Scientist: The target is a bacterial NYN domain-containing protein, possibly just one domain of it: MESHEYSASAIDLQPIVTAIKETKSSVQQFNTVILYDIENLTLGNKEPQFNFSLTDIIQGIKRYNLVNQIAGQYAYADWSDSRLRKIKNDIQKLGIEPMQIFGFNNHKNAADIQLVIDAIELIHRKPSLEVFAIVSGDGGFSCLAKKLHEYGKVVVGCGYENQTNKILAAVCDYFFRLPDPEAQSQNQASNSTARVERQLKNNS

The starting design is a 77-residue minibinder: SMTPAELRAALYRLSREDSRRAAQMALQEMAGPGERYRVEIEERGGRYTITVTDSDGTELIMNARDKAQRAAILANI

Structure prediction before any mutation:
Amino acid sequence: MESHEYSASAIDLQPIVTAIKETKSSVQQFNTVILYDIENLTLGNKEPQFNFSLTDIIQGIKRYNLVNQIAGQYAYADWSDSRLRKIKNDIQKLGIEPMQIFGFNNHKNAADIQLVIDAIELIHRKPSLEVFAIVSGDGGFSCLAKKLHEYGKVVVGCGYENQTNKILAAVCDYFFRLPDPEAQSQNQASNSTARVERQLKNNS
Amino acid sequence: SMTPAELRAALYRLSREDSRRAAQMALQEMAGPGERYRVEIEERGGRYTITVTDSDGTELIMNARDKAQRAAILANI
């Protein structure tokens, strides 16, 4: 009947697509801080596992368009633990500050508490920070994420897919899932190589 | 050219499917050779989950508490 008077009633998305492409995520160049819960990444302190890549974590976080340059990176652990030597070179190379937490108590919360204190302090000391990345699956950080929202900050979470508290994952504005270490072990030959390549390419 | 506020308003008014398509088109136009992206937008209880997956299966997940936040996230996809 009126195919000509079909005003191309299908919405022309190109103006919106062009506007998305022209959008820069932030006016602040160094707008992001990353806070690492090392014990969570190593799956505890008893037999720490080193099946993660700090480089891949950083590149995954930077894949989010609103992340510009990283103003600071802080990794919380008992760095006197000689087993952490395996990642100390990466910490130095990547410009990550090792935040020393003595293993004085039998509870696994000392690093988490200090991380939260530092994040809150950064809100006030560096108010230009826009994005707070929390590298942990620990549900205790859900409260930090909510507090950061009260100060108008964007929260990026990063943690293992099957080791992340569901409330934390849902509260974060952005969440970067790390591959499950058990799945990586089973497929470490050819399939693992392919997944590492994809993670690196997503930073372009 | 749209201002950031105009872009968010336009995205807010789009259906979920048109929002998904616009984001996927934008990612694909910004992509390098051989890079492919899939965008999914799921809604549950007035909240939205936006997932960007490349051809290698890497997933970037974004959570929106409401339609306004969905628009803001998509504007910065």

Where does it sit on the target?

Colleague: Every structure and outcome here is a computational prediction, and none comes from an assay. The site has two parts. The binder's first two helices cover a hydrophobic helical face of the target, made of L13, I16, V17, A19 and I20, with K21 alongside. The binder's third strand pairs with the target strand around F175, near the target's loop residues R63 and Y64. Each mutant is made from the running best and compared with it, and only an improvement is carried forward.

Scientist: Give a verdict on M25->R: tighter, looser, or the same binding?

Colleague: Looser, by prediction. M25, in the binder's second helix, rests against the target's L13 and V17. With arginine, the binder has no reliable placement. A charged group is probably a poor substitute for methionine on that oily surface.

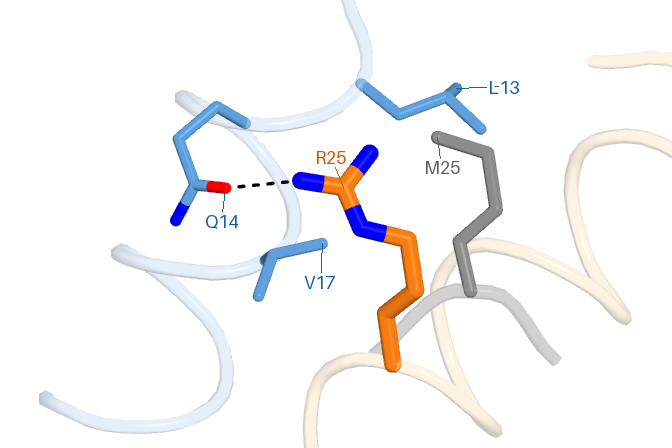
M25->R with target L13, Q14 and V17, showing the old side chain in gray, the new in orange and target residues in blue. Each close-up shows one of several predicted models, with close polar atoms joined by dashes; a bond that most other predictions lack is treated as absent in the text.

Scientist: How is binding affected by E35->K?

Colleague: It isn't, really, in the prediction. E35 lies in a binder loop and has no lasting contact with the target. Lysine puts a positive charge near the target's R63, but any repulsion seems too small to matter.

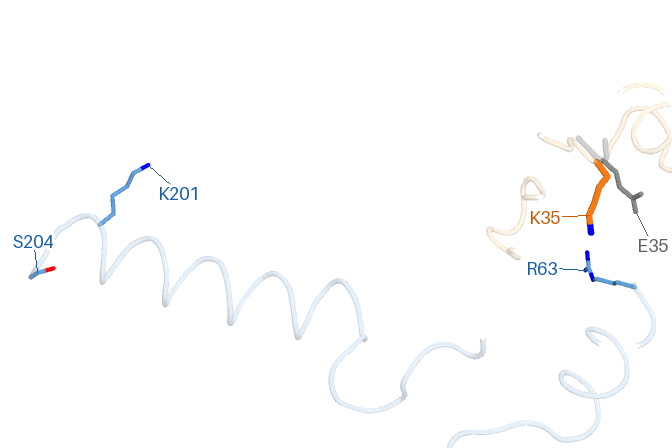
E35->K with target R63, K201 and S204.

Scientist: Sort M30->S into one of three bins: stronger binder, weaker binder, or no change.

Colleague: No predicted change. M30, in the binder's second helix, leans on the target's K21, which the shorter serine only grazes. That packing apparently contributes little here.

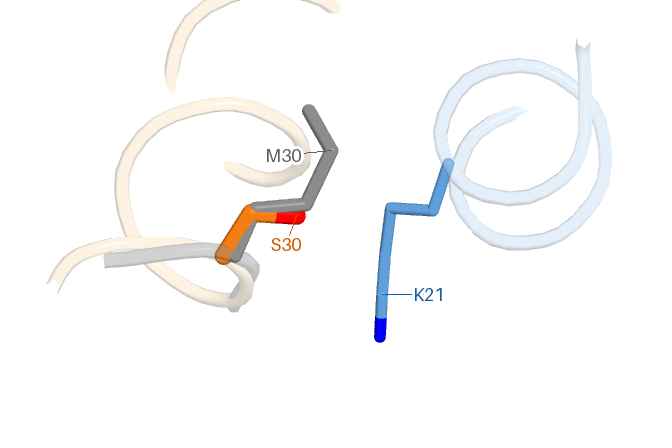
M30->S with target K21.

Scientist: Is G57->T a gain-of-affinity mutation?

Colleague: No, predicted affinity falls sharply. G57, in the binder's third strand, makes no steady target contact, yet threonine leaves the complex uncertain. The contacts don't explain this. Glycine may permit a backbone shape or a close fit that a side chain disrupts.

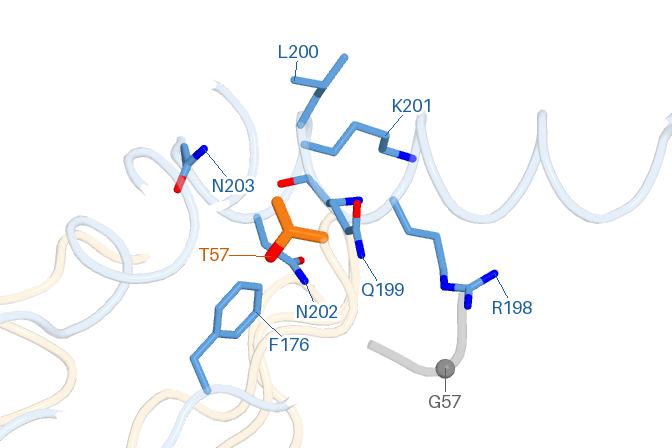
G57->T laid onto the earlier design's pose, with target F176 and R198 through N203.

Scientist: Could A22->R weaken the interaction with the target?

Colleague: Yes, it is expected to weaken it greatly. A22, in the binder's second helix, lightly brushes the target's L13, I16, V17 and I20. With arginine, no convincing bound arrangement emerges. That hydrophobic space likely cannot accommodate a long, charged side chain.

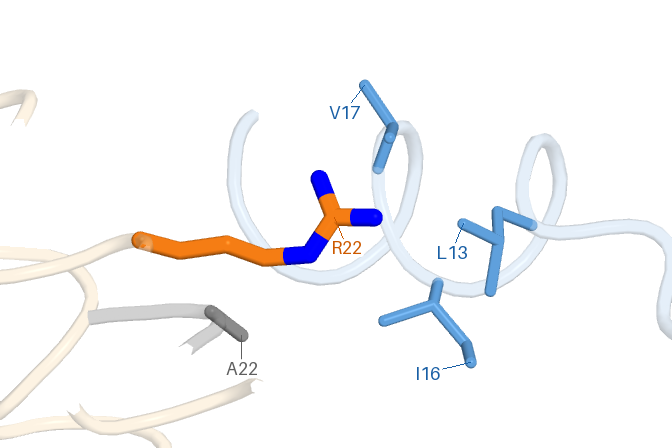
A22->R with target L13, I16 and V17.

Scientist: What's the verdict on S1->A: tighter, looser, or the same?

Colleague: About the same, as modelled. Serine at the binder's tip just skims the target's E22, and alanine has no regular partner, so there seems little to lose. The starting design is still the running best.

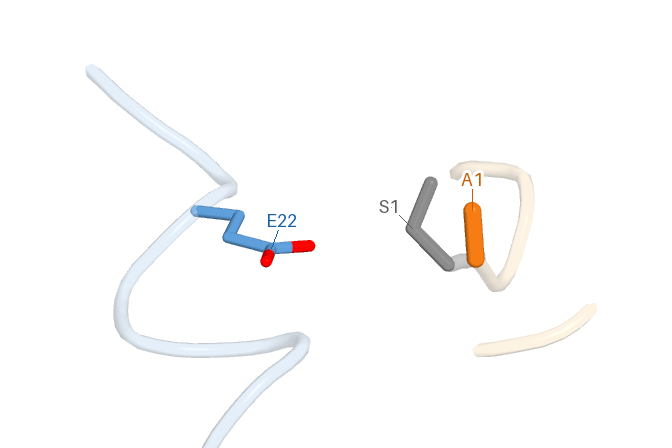
S1->A with target E22.

Scientist: How does Y37->K affect binding?

Colleague: Positively, the prediction says, and this mutant becomes the running best. Y37, in the binder's first strand, has no stable target contact, whereas lysine hydrogen-bonds to the target's Y64. The pose also shifts. Binder D54 gains a hydrogen bond to that same tyrosine, binder D56 a salt bridge with target R63, and binder E59 a backbone hydrogen bond with target R177. In exchange, binder M2 comes away from target P15 and I16, and binder A10 from I16. The flexible lysine may let the sheet settle against the target's loop, so the benefit could extend beyond its own bond.

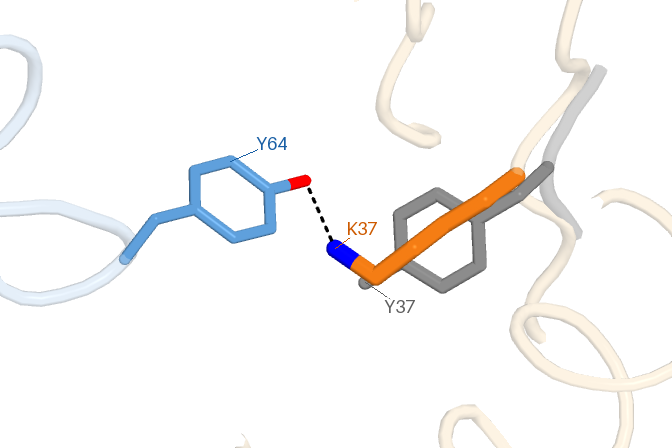
Y37->K with target Y64, the old binder laid onto the new pose.

Scientist: Which bin does L60->F go in: stronger, weaker, or no change?

Colleague: A much weaker binder, by prediction. L60, in the binder's third strand, nestles among the target's Y64, L66 and F176. Phenylalanine yields no trustworthy pose. It is hydrophobic too, so its larger, rigid ring probably fits the space badly.

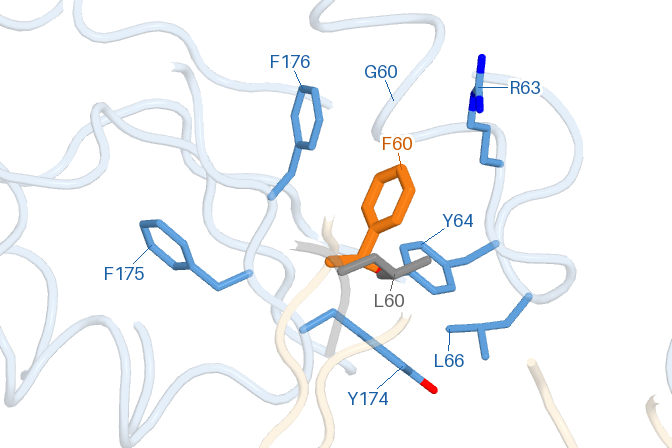
L60->F with target residues including Y64, L66 and F176.

Scientist: Does E59->M gain affinity?

Colleague: No, it reduces computed affinity. E59, in the binder's third strand, holds the target's R177 through packing, a salt bridge and a backbone hydrogen bond. Methionine keeps none of these, and the pose shifts. Binder D54 loses its bond to target Y64, while binder T58 and L60 leave target R63 and F176, respectively. The helices gain contacts, with binder A10 on target I16, M25 on target L13 and E29 bridging to target K21, but apparently these don't compensate. The negative charge likely helps keep the strand seated.

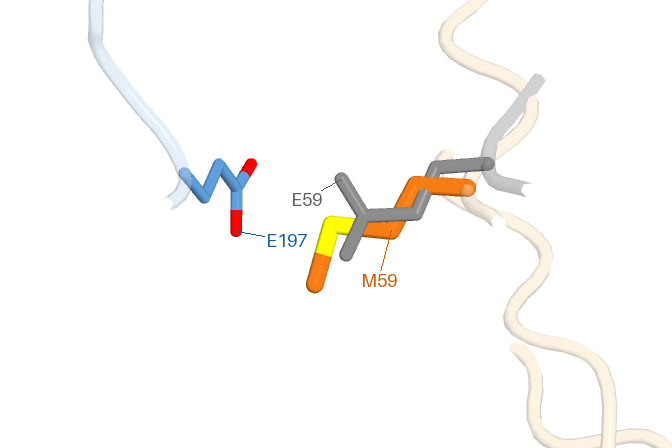
E59->M with target E197, the old binder laid onto the new pose.

Scientist: Could D54->I weaken the interaction?

Colleague: Yes, that is the prediction. D54, in the binder's second strand, forms a salt bridge with the target's R63 and a hydrogen bond with its Y64. Isoleucine's side chain can make neither, which may be why the binder's position becomes uncertain.

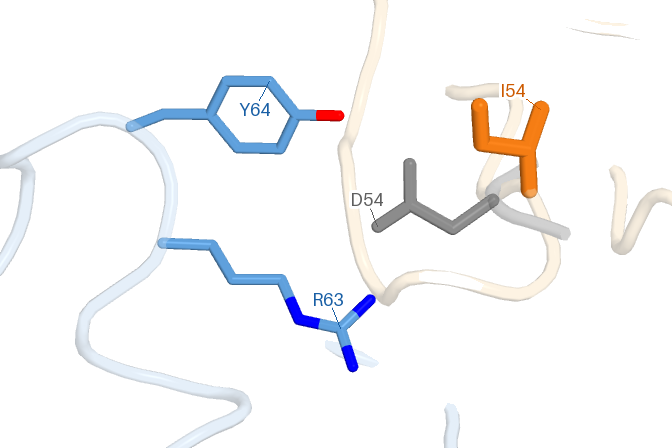
D54->I laid onto the earlier design's pose, with target R63 and Y64.

Scientist: Tighter, looser, or the same for L60->R?

Colleague: Far looser, as computed. The binder's leucine sits against target Y64, L66 and F176, while arginine gives no dependable complex. Burying a charge there is probably costly, and, like phenylalanine, arginine may simply be too big.

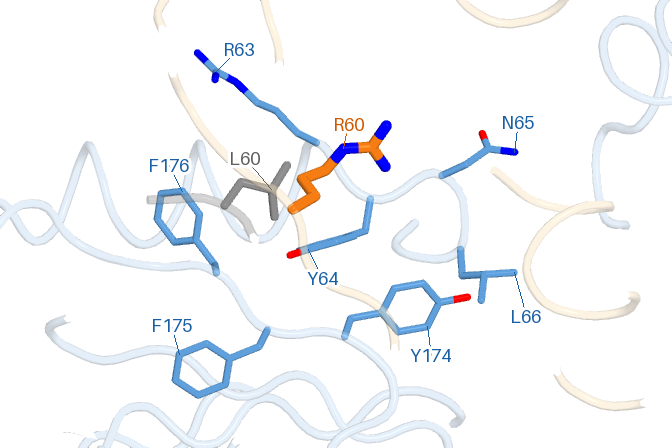
L60->R with target residues including R63, Y64, L66 and F176.

Scientist: How is binding affected by G57->D?

Colleague: Very negatively, in the prediction. In the running best, the binder's G57 just grazes target R177 and P179. Aspartate leaves no settled pose, despite that nearby positive charge. As with threonine, I suspect the trouble is losing glycine's small size or backbone freedom.

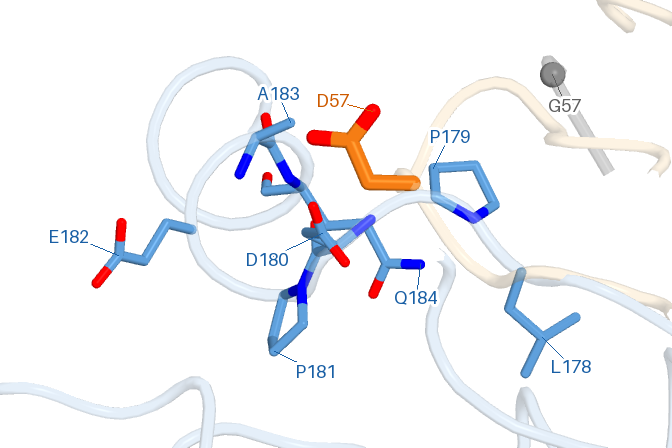
G57->D laid onto the earlier design's pose, with target L178 through Q184.

Scientist: Sort I61->V: stronger binder, weaker binder, or no change?

Colleague: A far weaker binder is predicted. I61, in the binder's third strand, pairs its backbone with target F175 and lies against F175 and R177. Valine is only one carbon smaller, yet the binder can no longer be placed reliably. Isoleucine's extra reach may support the strand pairing, though the contacts hardly explain so large a loss.

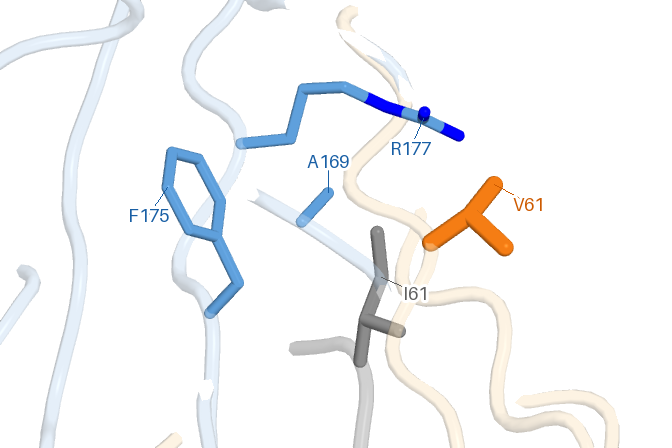
I61->V laid onto the earlier design's pose, with target A169, F175 and R177.

Scientist: Is G57->V a gain-of-affinity mutation?

Colleague: No, modelled affinity drops steeply. The binder glycine's faint contact with target R177 and P179 gives way to an ill-defined complex. Polar, charged and hydrophobic replacements all fare alike, which suggests a need for glycine itself.

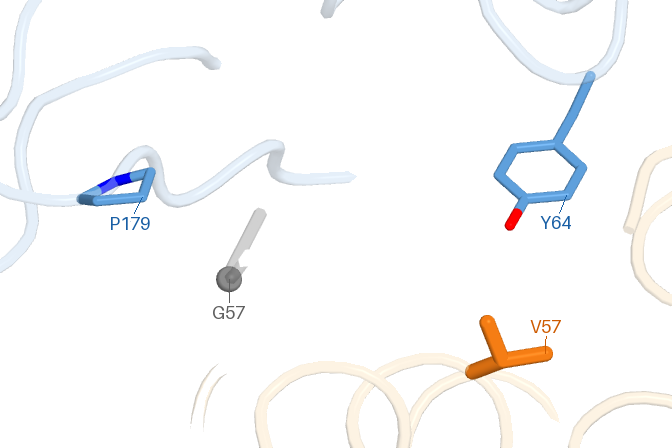
G57->V laid onto the earlier design's pose, with target Y64 and P179.

Scientist: Could K67->F weaken the interaction?

Colleague: Yes, it is expected to. K67, in the binder's third helix, has no consistent target partner, but phenylalanine leaves the pose in doubt. The contacts offer no explanation.

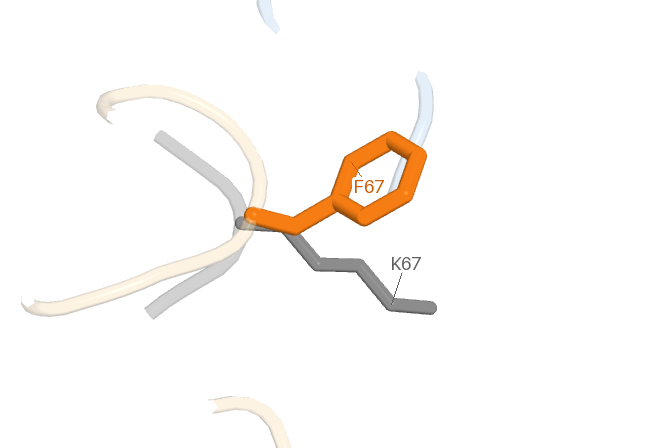
K67->F laid onto the earlier design's pose, with no target residue close enough to draw.

Scientist: Your verdict on A26->V: tighter, looser, or the same?

Colleague: Much tighter, by prediction, so it joins Y37->K in the running best. Before this mutation, A26 in the binder's second helix has no steady hold on the target. Valine reaches the target's V17 and I20. The pose shifts, restoring binder M2 against target P15, A10 against target I16 and M25 against target L13. A modestly larger hydrophobic side chain seems to fill a gap and help seat both helices.

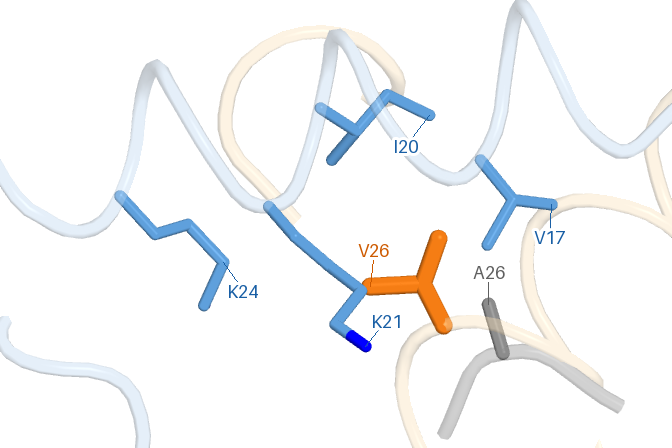
A26->V with target V17, I20, K21 and K24, the old binder laid onto the new pose.

Scientist: How does D18->T affect binding?

Colleague: Negatively, and by a large predicted margin. D18, in the binder's second helix, only brushes target I11 and L13. Threonine makes no lasting contact, and the binder adopts a different pose. Such slight contacts don't account for that. Aspartate often stabilizes the start of a helix, so its role might be structural.

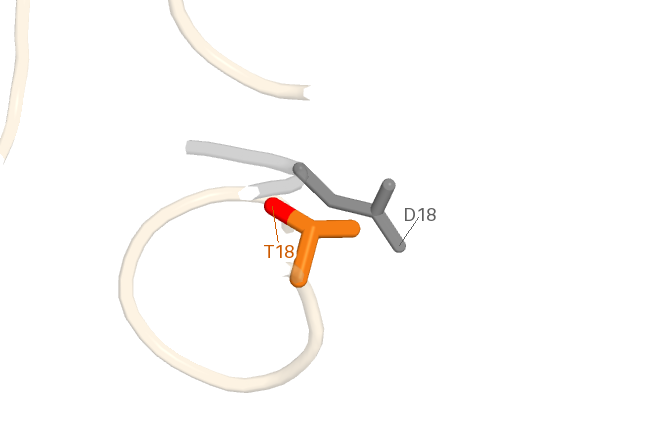
D18->T with the old binder laid onto the new pose and no target residue close enough to draw.

Scientist: Which bin for L60->M: stronger, weaker, or no change?

Colleague: Weaker, as modelled. Methionine at this binder position still meets target Y64 and F176 but misses L66, and binder K37 loses its hydrogen bond to Y64. Its flexibility may make it less disruptive than phenylalanine or arginine, but leucine's branched shape appears to fit best.

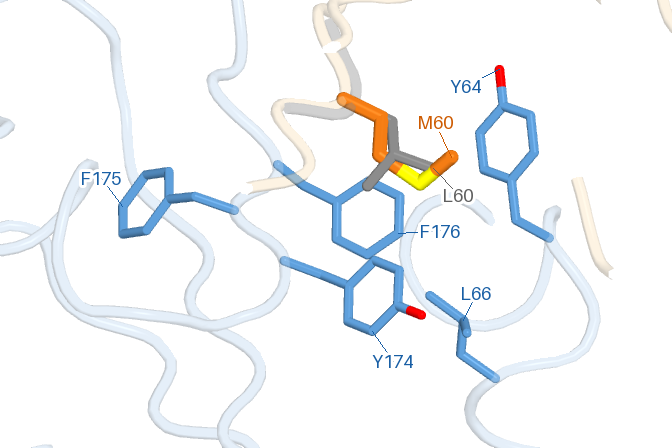
L60->M with target residues including Y64, L66 and F176.

Scientist: Which design is best overall?

Colleague: The one carrying Y37->K+A26->V, which has a confidently modelled interface and is predicted to bind far better than the start: SMTPAELRAALYRLSREDSRRAAQMVLQEMAGPGERKRVEIEERGGRYTITVTDSDGTELIMNARDKAQRAAILANI

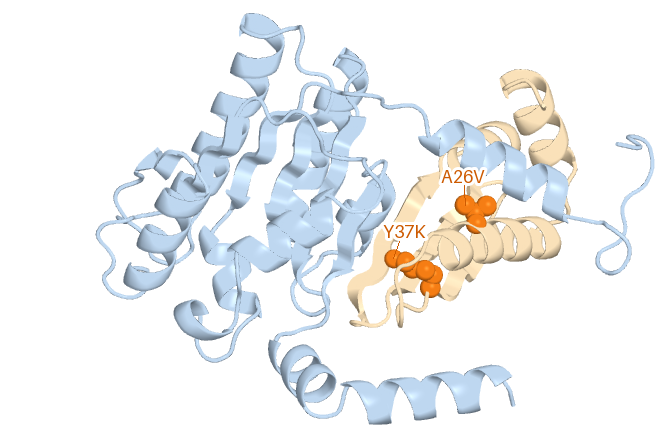
The whole final complex, with the target pale blue, the binder pale orange and the side chains from Y37->K+A26->V as orange spheres.

Scientist: So what does this target want from a binder?

Colleague: The predictions favor hydrophobic cover for the target's helix from L13 to I20, with valine at binder position 26, methionine at 25 and a small residue at 22. Along the target's strand, they favor backbone pairing supported by closely fitted side chains: leucine at binder 60 among target Y64, L66 and F176, isoleucine at 61 against target F175, and glutamate at 59 opposite target R177. The target's R63 and Y64 are best met by polar partners, supplied by binder K37, D54 and D56.

They disfavor arginine at the binder's hydrophobic contacts, reshaping L60 or I61, and trading the acids at 54 or 59 for hydrophobic residues. Binder positions 1, 30 and 35 tolerate the mutations tried. The predictions also favor keeping the binder's G57, D18 and K67, a reminder that a residue with little target contact is not necessarily free to change.